# Side-chain replacements in an antibody Fv against a Bifidobacterium protein

The target is an immunity protein 35 domain-containing protein from Bifidobacterium, and the sequence used may represent a single domain. The site spans several strands, their neighbouring loops and a short helical stretch.

Target sequence: MDIHEAIKLAEQVYPNMGVFGAAQNDVAWIFGLDFKTAENHPSEVGLPQIAVDKQDGSIHQLTPGTDAFWHYMTPDTEEVPLSSL

Starting Fv, heavy and light variable domains: VH: QVQLVESGGGVVQPGGSLRLSCAASGFTSSNFGMHWVRQVPGKGLEWVAIIFFGTGNTYYADSVQGRFTISRDNSKKTLFLRMNSLRAEDTAVYYCAKSPFTDGVLEYWGQGTLVTVSS VL: DIQMTQSPSTLSASVGDRVTITCRASQGINPYLAWYQQKPGKAPKLLIYKVSNLFSGVPSRFSGSGSGTEFTLTITSLQPEDFATYYCQQNYGYPTFGQGTKVEIK

Computed backbone of the complex, before any changes:
């Protein structure tokens, strides 16, 4: 699936958030998410990082220490320029 | 060769603010992790925060959550740590360190910059 | 948070000795365990990552082993430049360090 389809899937799960950073590898789109408004951006909470599986569109939180993190955070991961979003 | 250079340390009063910088060079990848790790003189290492340069995501140690902000400037490969509401226990040498994007192994370290919080 | 406990806190040794430092995690972290060396006034240096892999430029007298929650750094023939403080670190979750082991000259 292309990046715009992946963004739409992510926005369906996280409707109060948008994509502000992206990376990819052979298995996933990896998105950094942020609240769409300043009032919803808690200063003490880290911003979520998620994977969208390129094959089946499944969405996974990439929290360090989880199986999803170690499955989707592969060494060949490359940054996607913001202009592509 | 990877080089990391911290700056911005100094003496501040309790409740004060300070901004640390780390200039990174000697590599071409734009996809890596950058960390702050601190050490009270004569004591052990304490991890402080990470930013994933590829996605901009951030994570913090509980001891600094809500007071410190890690950030980046991708165009210069510069890492920042803004420290607010400083306390005496924040007195330490602050190191920046670089990891791969996909795990938190701290492969390269800067020389550190000293922050002293005293009245 | 994953707690890392090192033993001993201080170790006295002579040049040529075999030195063993132990690190215990509060939960399973295998293989996401690293070892660092730090000399006074200097930044830490990575020695070993993923339990047993030597980082570039690290002498072969250093080795790492272990699994699950218990891990060991071994120096097979201590050299004068090896007197330093050693830290373990887990990077399975949010990074945490052991409290350090100072290796001193006997």
């Amino acid at each position: 699936m292309d990046i715009h389809e992946a963004i739409k899937l992510a926005e369906q799960v996280y409707p109060n958030m948008g994509v502000f950073g992206a990376a990819q590898n052979d298995v996933a789109w990896i998105f950094g998410l942020d609240f769409k408004t300043a009032e919803n951006h808690p200063s003490e909470v880290g911003l979520p990082q998620i994977a969208v599986d390129k094959q089946d569109g499944s969405i996974h939180q990439l929290t360090p220490g989880t199986d999803a993190f170690w499955h989707y955070m592969t060494p060949d991961t490359e940054e996607v320029p913001l202009s592509s979003l | 060769q990877v080089q990391l250079v911290e700056s911005g340390g100094g003496v501040v009063q309790p409740g004060g603010s300070l901004r640390l910088s780390c200039a990174a060079s000697g590599f071409t990848s734009s996809n890596f992790g950058m960390h702050w790790v601190r050490q009270v003189p004569g004591k052990g290492l304490e991890w402080v925060a990470i930013i994933f340069f590829g996605t901009g995501n951030t994570y913090y140690a509980d001891s600094v959550q809500g007071r410190f902000t890690i950030s980046r400037d991708n165009s210069k490969k510069t890492l920042f740590l803004r420290m607010n509401s400083l306390r005496a226990e924040d007195t330490a040498v602050y190191y920046c360190a670089k990891s791969p994007f996909t795990d938190g192994v701290l492969e390269y370290w800067g020389q550190g910059t000293l922050v002293t919080v005293s009245s | 948070d994953i707690q890392m406990t090192q033993s001993p806190s201080t170790l006295s040794a002579s040049v040529g000795d075999r030195v063993t430092i132990t690190c215990r995690a509060s939960q399973g972290i295998n293989p996401y365990l690293a070892w660092y060396q730090q000399k006074p006034g200097k930044a830490p240096k990575l020695l070993i990552y993923k339990v047993s892999n030597l980082f570039s430029g690290v002498p072969s007298r250093f080795s790492g082993s272990g699994s699950g929650t218990e891990f060991t750094l071994t120096i097979t023939s201590l050299q004068p430049e090896d007197f330093a403080t050693y830290y373990c670190q887990q990077n399975y979750g949010y990074p945490t360090f052991g409290q350090g082991t100072k290796v001193e000259i006997k």

Nothing here is assayed; all structures and effects on binding are model predictions. Numbering runs sequentially along each chain and follows no antibody scheme. Each step is made on, and compared with, the baseline, meaning the best design so far.

## 1. Light p.Tyr32His

Light p.Tyr32His, in CDR-L1, ranks better and becomes the baseline. Both tyrosine and histidine pack against Trp70 in the target's helical stretch. The smaller imidazole may fit the indole more comfortably, although the contacts alone do not explain the gain.

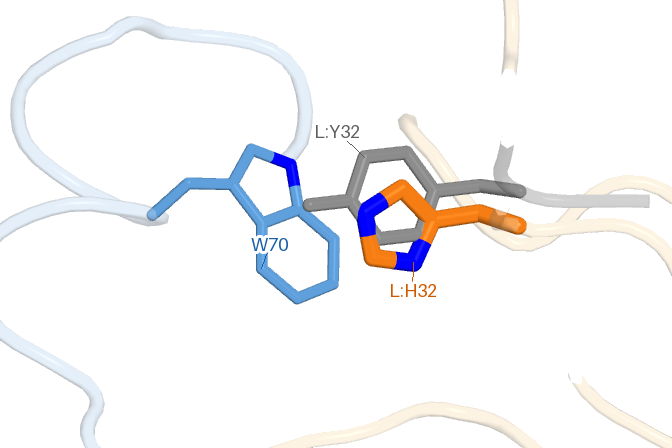
Light p.Tyr32His is shown beside target Trp70, with the old side chain gray, the new one orange and target residues blue. Throughout, dashed lines are the polar contacts of just the one model drawn; some don't hold up in repeat predictions, and the text doesn't count them.

## 2. Heavy p.Gly54Pro and light p.Tyr94Phe

Together, heavy p.Gly54Pro (CDR-H2) and light p.Tyr94Phe (CDR-L3) rank better, and both are carried forward. Gly54 only grazes target Gly21, Ala22 and Glu79, whereas proline rests against Glu79 and may stiffen the loop. Phe94 keeps the tyrosine's contact with target Pro64 and adds Thr63.

Nearby, heavy Ser30 gains packing on target Glu79, heavy Phe101 trades target Ala23 for Ile30, and heavy Thr55 leaves target Ala22. Neither replacement is tried alone, so the credit cannot be divided.

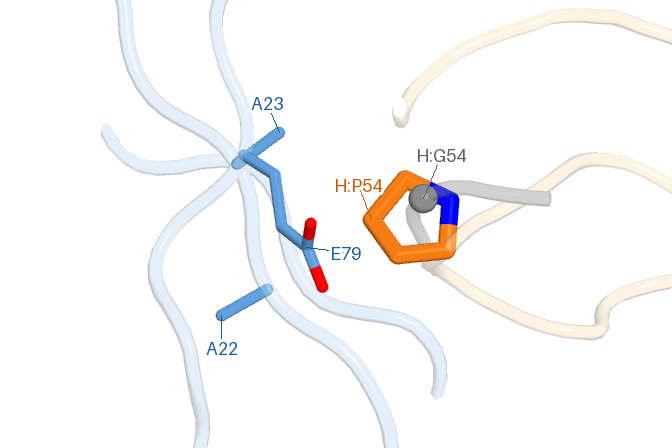
Heavy p.Gly54Pro is shown with target Ala22, Ala23 and Glu79.

## 3. Heavy p.Asp103Phe and light p.Tyr92Phe

The pairing of heavy p.Asp103Phe (CDR-H3) with light p.Tyr92Phe (CDR-L3) ranks worse and is dropped. Heavy position 103 exchanges its contact with target Trp70 for Pro64 and Phe69, and heavy Phe52 also reaches Phe69. Light Phe92 preserves the tyrosine's packing and backbone hydrogen bonds at target Gly65 and Trp70. The added hydrophobic contact brings no net benefit, but either replacement could be responsible for the decline.

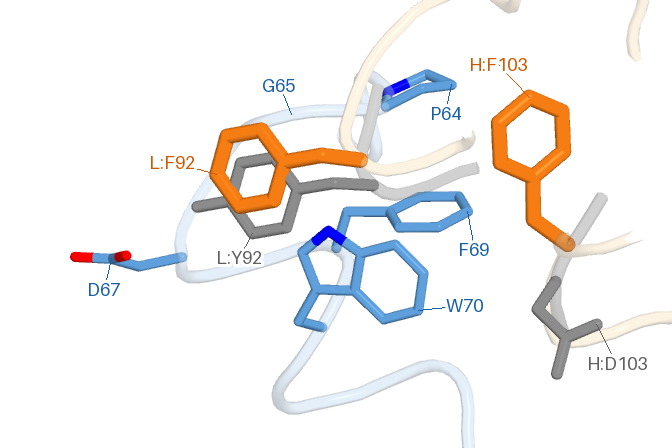
Light p.Tyr92Phe and heavy p.Asp103Phe are shown with target Pro64, Gly65, Asp67, Phe69 and Trp70.

## 4. Heavy p.Ser30Asn

With heavy p.Ser30Asn, in CDR-H1, the ranking is essentially unchanged, and serine stays. Either residue packs against target Glu79 and hydrogen-bonds to it. A hydroxyl and an amide can both donate to a carboxylate, which plausibly makes them interchangeable here.

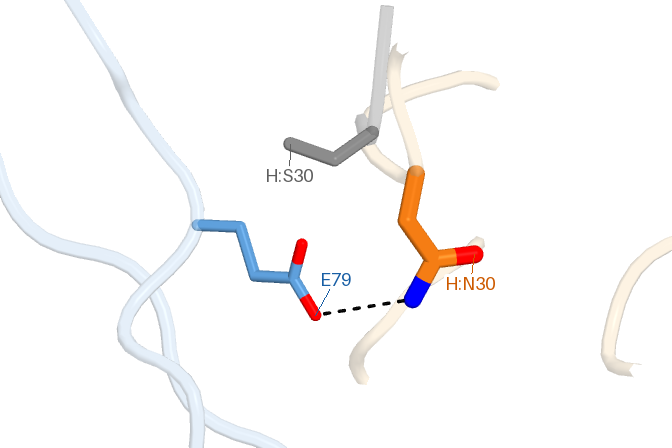
Heavy p.Ser30Asn is shown next to target Glu79.

## 5. Heavy p.Phe101Leu

Heavy p.Phe101Leu, in CDR-H3, ranks far worse and is not kept. Phenylalanine spans target Ile30, Met73 and Thr77, while leucine retains Met73 and Thr77 but loses Ile30. Hydrophobicity alone seems insufficient, and this patch probably needs the ring's reach and breadth.

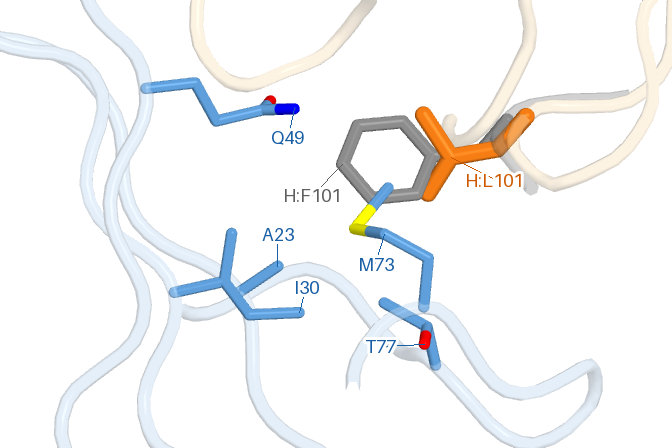
Heavy p.Phe101Leu is shown among target Ala23, Ile30, Gln49, Met73 and Thr77.

## 6. Heavy p.Phe52Met

Heavy p.Phe52Met, in CDR-H2, ranks level with the baseline, which stands. Phenylalanine packs on target Met73, whereas methionine only brushes it and Gln49. Heavy Phe101 meanwhile regains target Ala23. Either that compensates, or the ring at position 52 contributes little in this baseline.

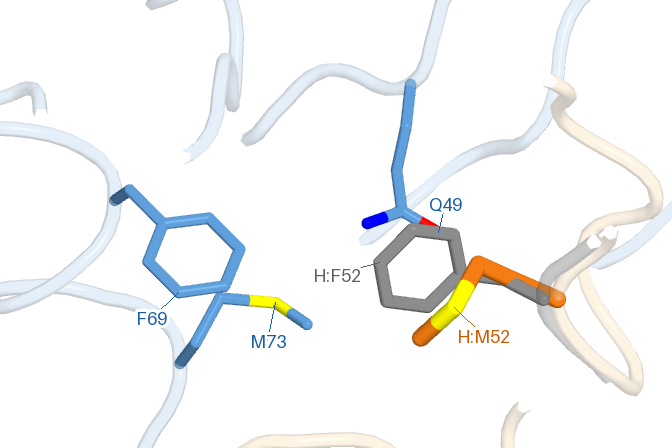
Heavy p.Phe52Met is shown with target Gln49, Phe69 and Met73.

## 7. Light p.Asn91Glu

No appreciable change follows light p.Asn91Glu, in CDR-L3, so asparagine is retained. Both residues make only glancing contact with target Trp70, and heavy Phe101 again picks up target Ala23. The new charge finds no partner on the target, consistent with a position at the margin of the interface.

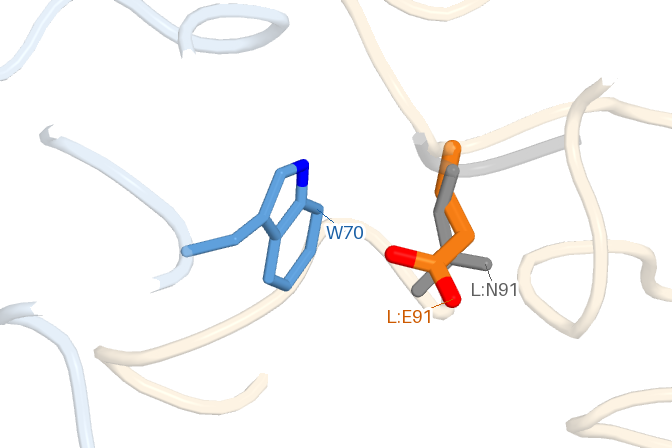
Light p.Asn91Glu is shown near target Trp70.

## 8. Heavy p.Asn31Lys

The design with heavy p.Asn31Lys, in CDR-H1, ranks worse and is set aside. Lysine preserves the asparagine's hydrogen bond to the backbone of target Thr77 and adds packing on Thr77 and Glu78. A positive charge might seem suited to this acidic loop, yet no salt bridge appears. The contacts leave the decline unexplained.

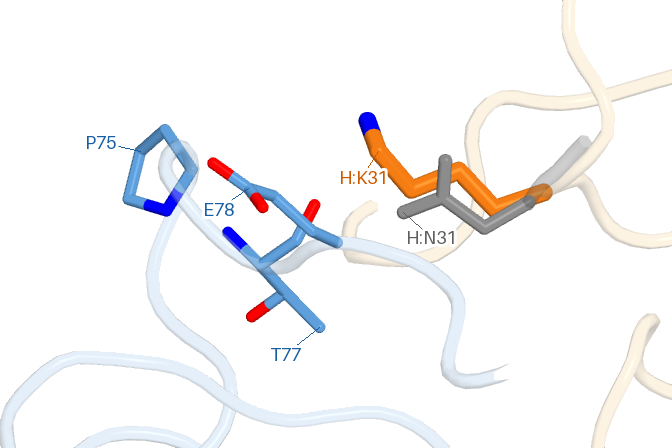
Heavy p.Asn31Lys is shown with target Pro75, Thr77 and Glu78.

## 9. Light p.His32Leu

Light p.His32Leu ranks far worse, so histidine remains. Leucine still packs against target Trp70, and the difference therefore lies in something other than the partner residue. Tyrosine, histidine and leucine taken together suggest that the indole prefers a flat ring, ideally a compact one, to a branched aliphatic group.

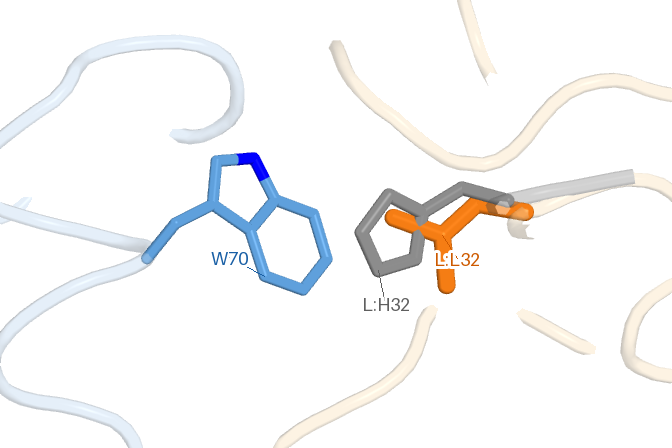
Light p.His32Leu is shown against target Trp70.

## 10. Heavy p.Asn31Tyr and p.Thr58Met

Combining heavy p.Asn31Tyr with heavy p.Thr58Met (CDR-H2) gives a design that ranks far worse, and neither is adopted. Tyr31 gives up the hydrogen bond to target Thr77, lies against Ala23, Glu78 and Glu79, and bonds to the backbone of Val80. Met58 packs on target Gly46, where threonine only skims Gly46 and Leu47. Heavy Ser30 loses its packing on target Glu79. The bulkier residues may disturb the fit of their loops, but their effects cannot be separated.

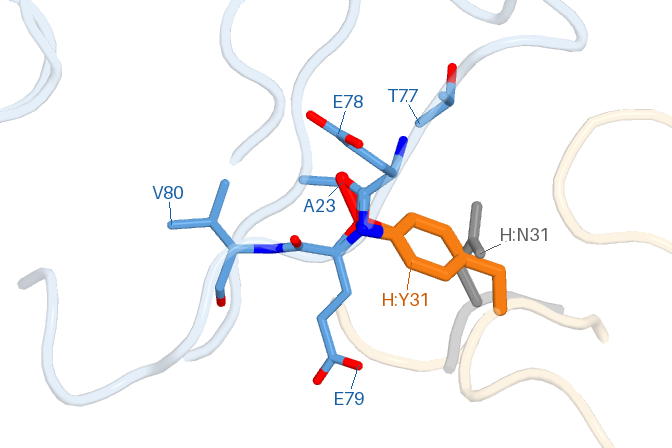
Heavy p.Asn31Tyr is shown with target Ala23, Thr77, Glu78, Glu79 and Val80.

## 11. Heavy p.Asn31Glu

On its own, heavy p.Asn31Glu ranks about the same as the baseline and is not taken forward. In place of the bond to target Thr77, glutamate packs on Glu78 and Glu79 and hydrogen-bonds to the Glu79 backbone. These contacts may offset repulsion from the nearby Glu79 carboxylate. The Thr77 bond thus looks replaceable, and since lysine fares worse than glutamate, simple charge complementarity does not account for this position.

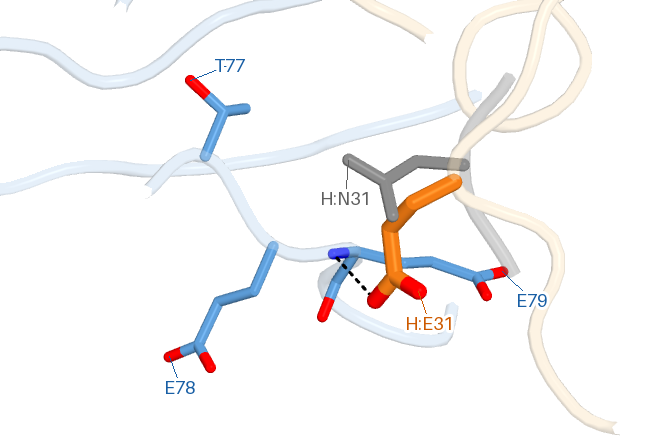
Heavy p.Asn31Glu is shown with target Thr77, Glu78 and Glu79.

## 12. Light p.Gly93Leu

Light p.Gly93Leu, in CDR-L3, ranks far worse and is discarded. Glycine makes faint contact with target Pro64 and Gly65, while leucine packs directly on Gly65. The neighbouring light Tyr92 forms a backbone-to-backbone hydrogen bond with that same residue, so the two loops lie close. A bulky side chain may crowd them, or the turn may need glycine's conformational freedom.

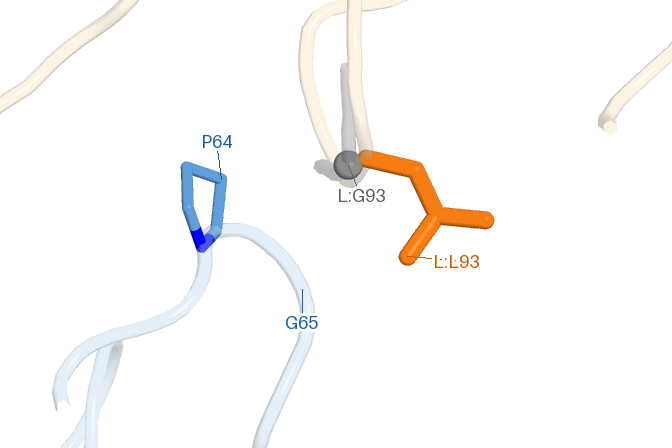
Light p.Gly93Leu is shown beside target Pro64 and Gly65.

## 13. Heavy p.Ser30Thr

The ranking holds steady with heavy p.Ser30Thr, and the baseline is unchanged. Threonine reproduces serine's hydrogen bond and packing with target Glu79. As with asparagine, a small polar donor appears sufficient, and the extra methyl group brings no evident benefit.

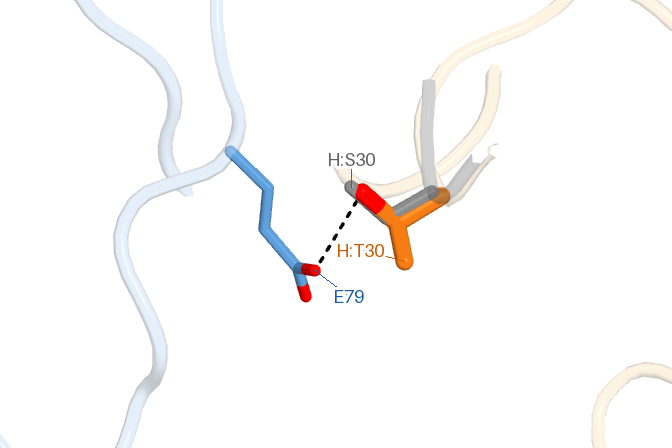
Heavy p.Ser30Thr is shown next to target Glu79.

## 14. Light p.Tyr92Ser

After light p.Tyr92Ser, the design ranks far worse, and tyrosine is kept. Tyrosine packs on target Gly65 and Trp70 and makes backbone hydrogen bonds with both, whereas serine is left with only marginal contact. Heavy Phe52 gains target Pro64 and Phe69 without making up the loss. Because phenylalanine preserves the tyrosine's interactions in step 3, the ring probably holds this backbone in position.

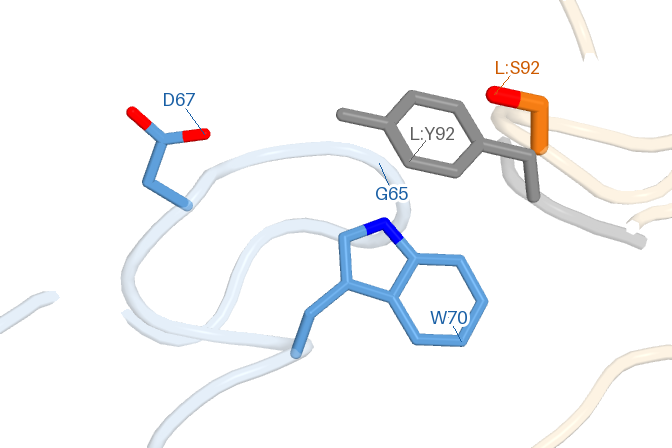
Light p.Tyr92Ser is shown with target Gly65, Asp67 and Trp70.

## 15. Heavy p.Asn57Ser

Heavy p.Asn57Ser, in CDR-H2, ranks far better and becomes the baseline. Asparagine bonds to the backbone of target Leu47 and Pro48 in the starting design, but by this step it merely packs on Gln49. Serine keeps that packing and hydrogen-bonds to both Gln49 and the Pro48 backbone.

Its neighbours also engage: heavy Phe52 and Tyr59 now pack on target Gln49, and Tyr59 bonds to its backbone. The shorter side chain probably lets CDR-H2 settle closer to this target strand.

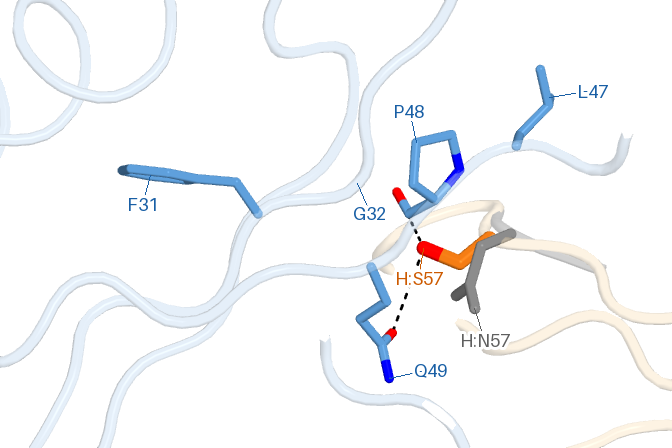
Heavy p.Asn57Ser is shown with target Phe31, Gly32, Leu47, Pro48 and Gln49.

## 16. Heavy p.Phe52Ile and p.Asp103Thr

Introduced together, heavy p.Phe52Ile and heavy p.Asp103Thr rank worse and are not retained. In this baseline Phe52 packs on target Gln49, Phe69 and Met73, of which isoleucine keeps only Gln49. Thr103 rests on target Trp70, as aspartate does.

Heavy Ser57 loses its hydrogen bond to target Gln49, and heavy Tyr59 its packing on Gln49 and Thr63. Bonds gained from heavy Tyr59 and light Tyr92 to the backbone of target Leu62 and Gly65, respectively, do not compensate. The contacts point toward position 52, although the pairing prevents a firm attribution.

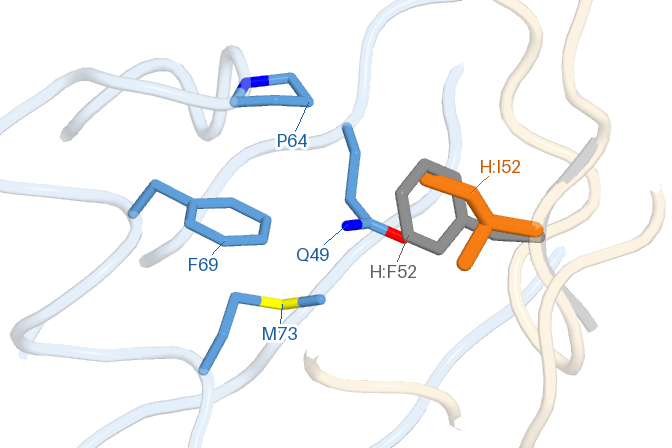
Heavy p.Phe52Ile is shown with target Gln49, Pro64, Phe69 and Met73.

## 17. Heavy p.Phe52Arg

Heavy p.Phe52Arg ranks worse, leaving phenylalanine in place. Arginine maintains packing on target Phe69 and Met73 but loses Gln49. Heavy Ser57 and Tyr59 lose their bonds to the backbone of target Pro48 and Gln49, respectively, with Tyr59 bonding to the Leu62 backbone instead. Heavy Thr55 also leaves target Gly32. A long, charged side chain on this largely nonpolar patch may unsettle CDR-H2, whereas neutral methionine is tolerated in the earlier baseline.

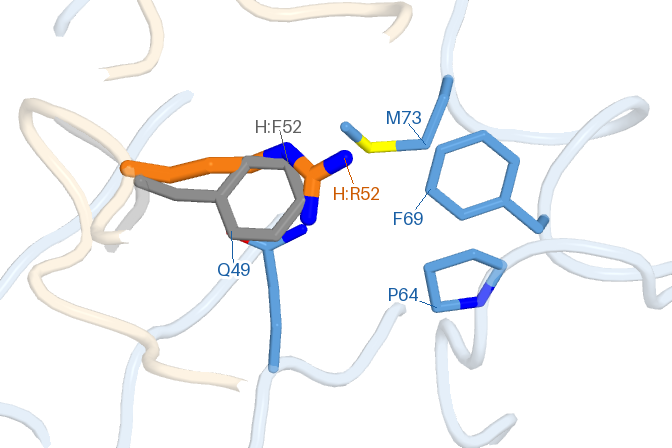
Heavy p.Phe52Arg is shown with target Gln49, Pro64, Phe69 and Met73.

## The resulting design

The best design is that of step 15, carrying heavy p.Gly54Pro and p.Asn57Ser with light p.Tyr32His and p.Tyr94Phe. It ranks far better than the starting Fv, and its interface is predicted with confidence.

Final sequence: VH: QVQLVESGGGVVQPGGSLRLSCAASGFTSSNFGMHWVRQVPGKGLEWVAIIFFPTGSTYYADSVQGRFTISRDNSKKTLFLRMNSLRAEDTAVYYCAKSPFTDGVLEYWGQGTLVTVSS VL: DIQMTQSPSTLSASVGDRVTITCRASQGINPHLAWYQQKPGKAPKLLIYKVSNLFSGVPSRFSGSGSGTEFTLTITSLQPEDFATYYCQQNYGFPTFGQGTKVEIK

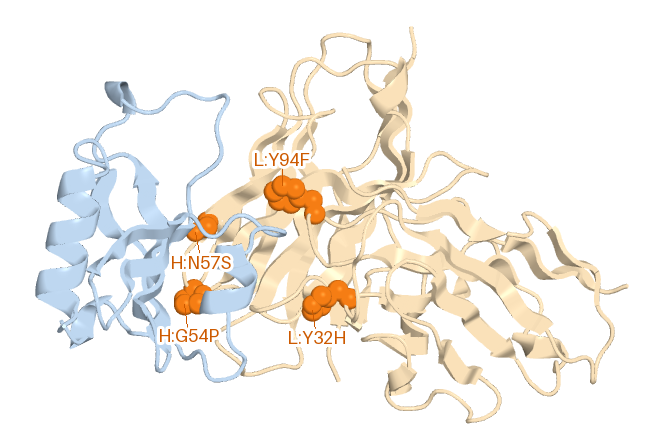
The final complex is shown with the target pale blue, the binder pale orange and the side chains that differ from the start as orange spheres.

## What the predictions favor

The predictions favor aromatic rings on the target's nonpolar patches: heavy Phe101 across Ile30, Met73 and Thr77, light His32 against Trp70, and light Tyr92 over Gly65 and Trp70. Heavy Phe52 bridges target Gln49, Phe69 and Met73 in the final design. Heavy Pro54 near target Glu79 and light Phe94 on target Thr63 and Pro64 are supported as a pair.

Around target Pro48 and Gln49, the models prefer a small hydrogen-bonding residue, serine, at heavy 57, flanked by contacts from heavy Thr55, Thr58 and Tyr59. Beside the target's acidic loop they are more permissive, accepting serine, threonine or asparagine at heavy 30 and asparagine or glutamate at heavy 31.

The predictions argue against leucine at heavy 101 or light 32, serine at light 92, bulk in place of light Gly93, and positive charge at heavy 31 or 52. Larger side chains that add contacts often rank worse here, so an apparent gain in packing is not by itself a reason to expect tighter binding.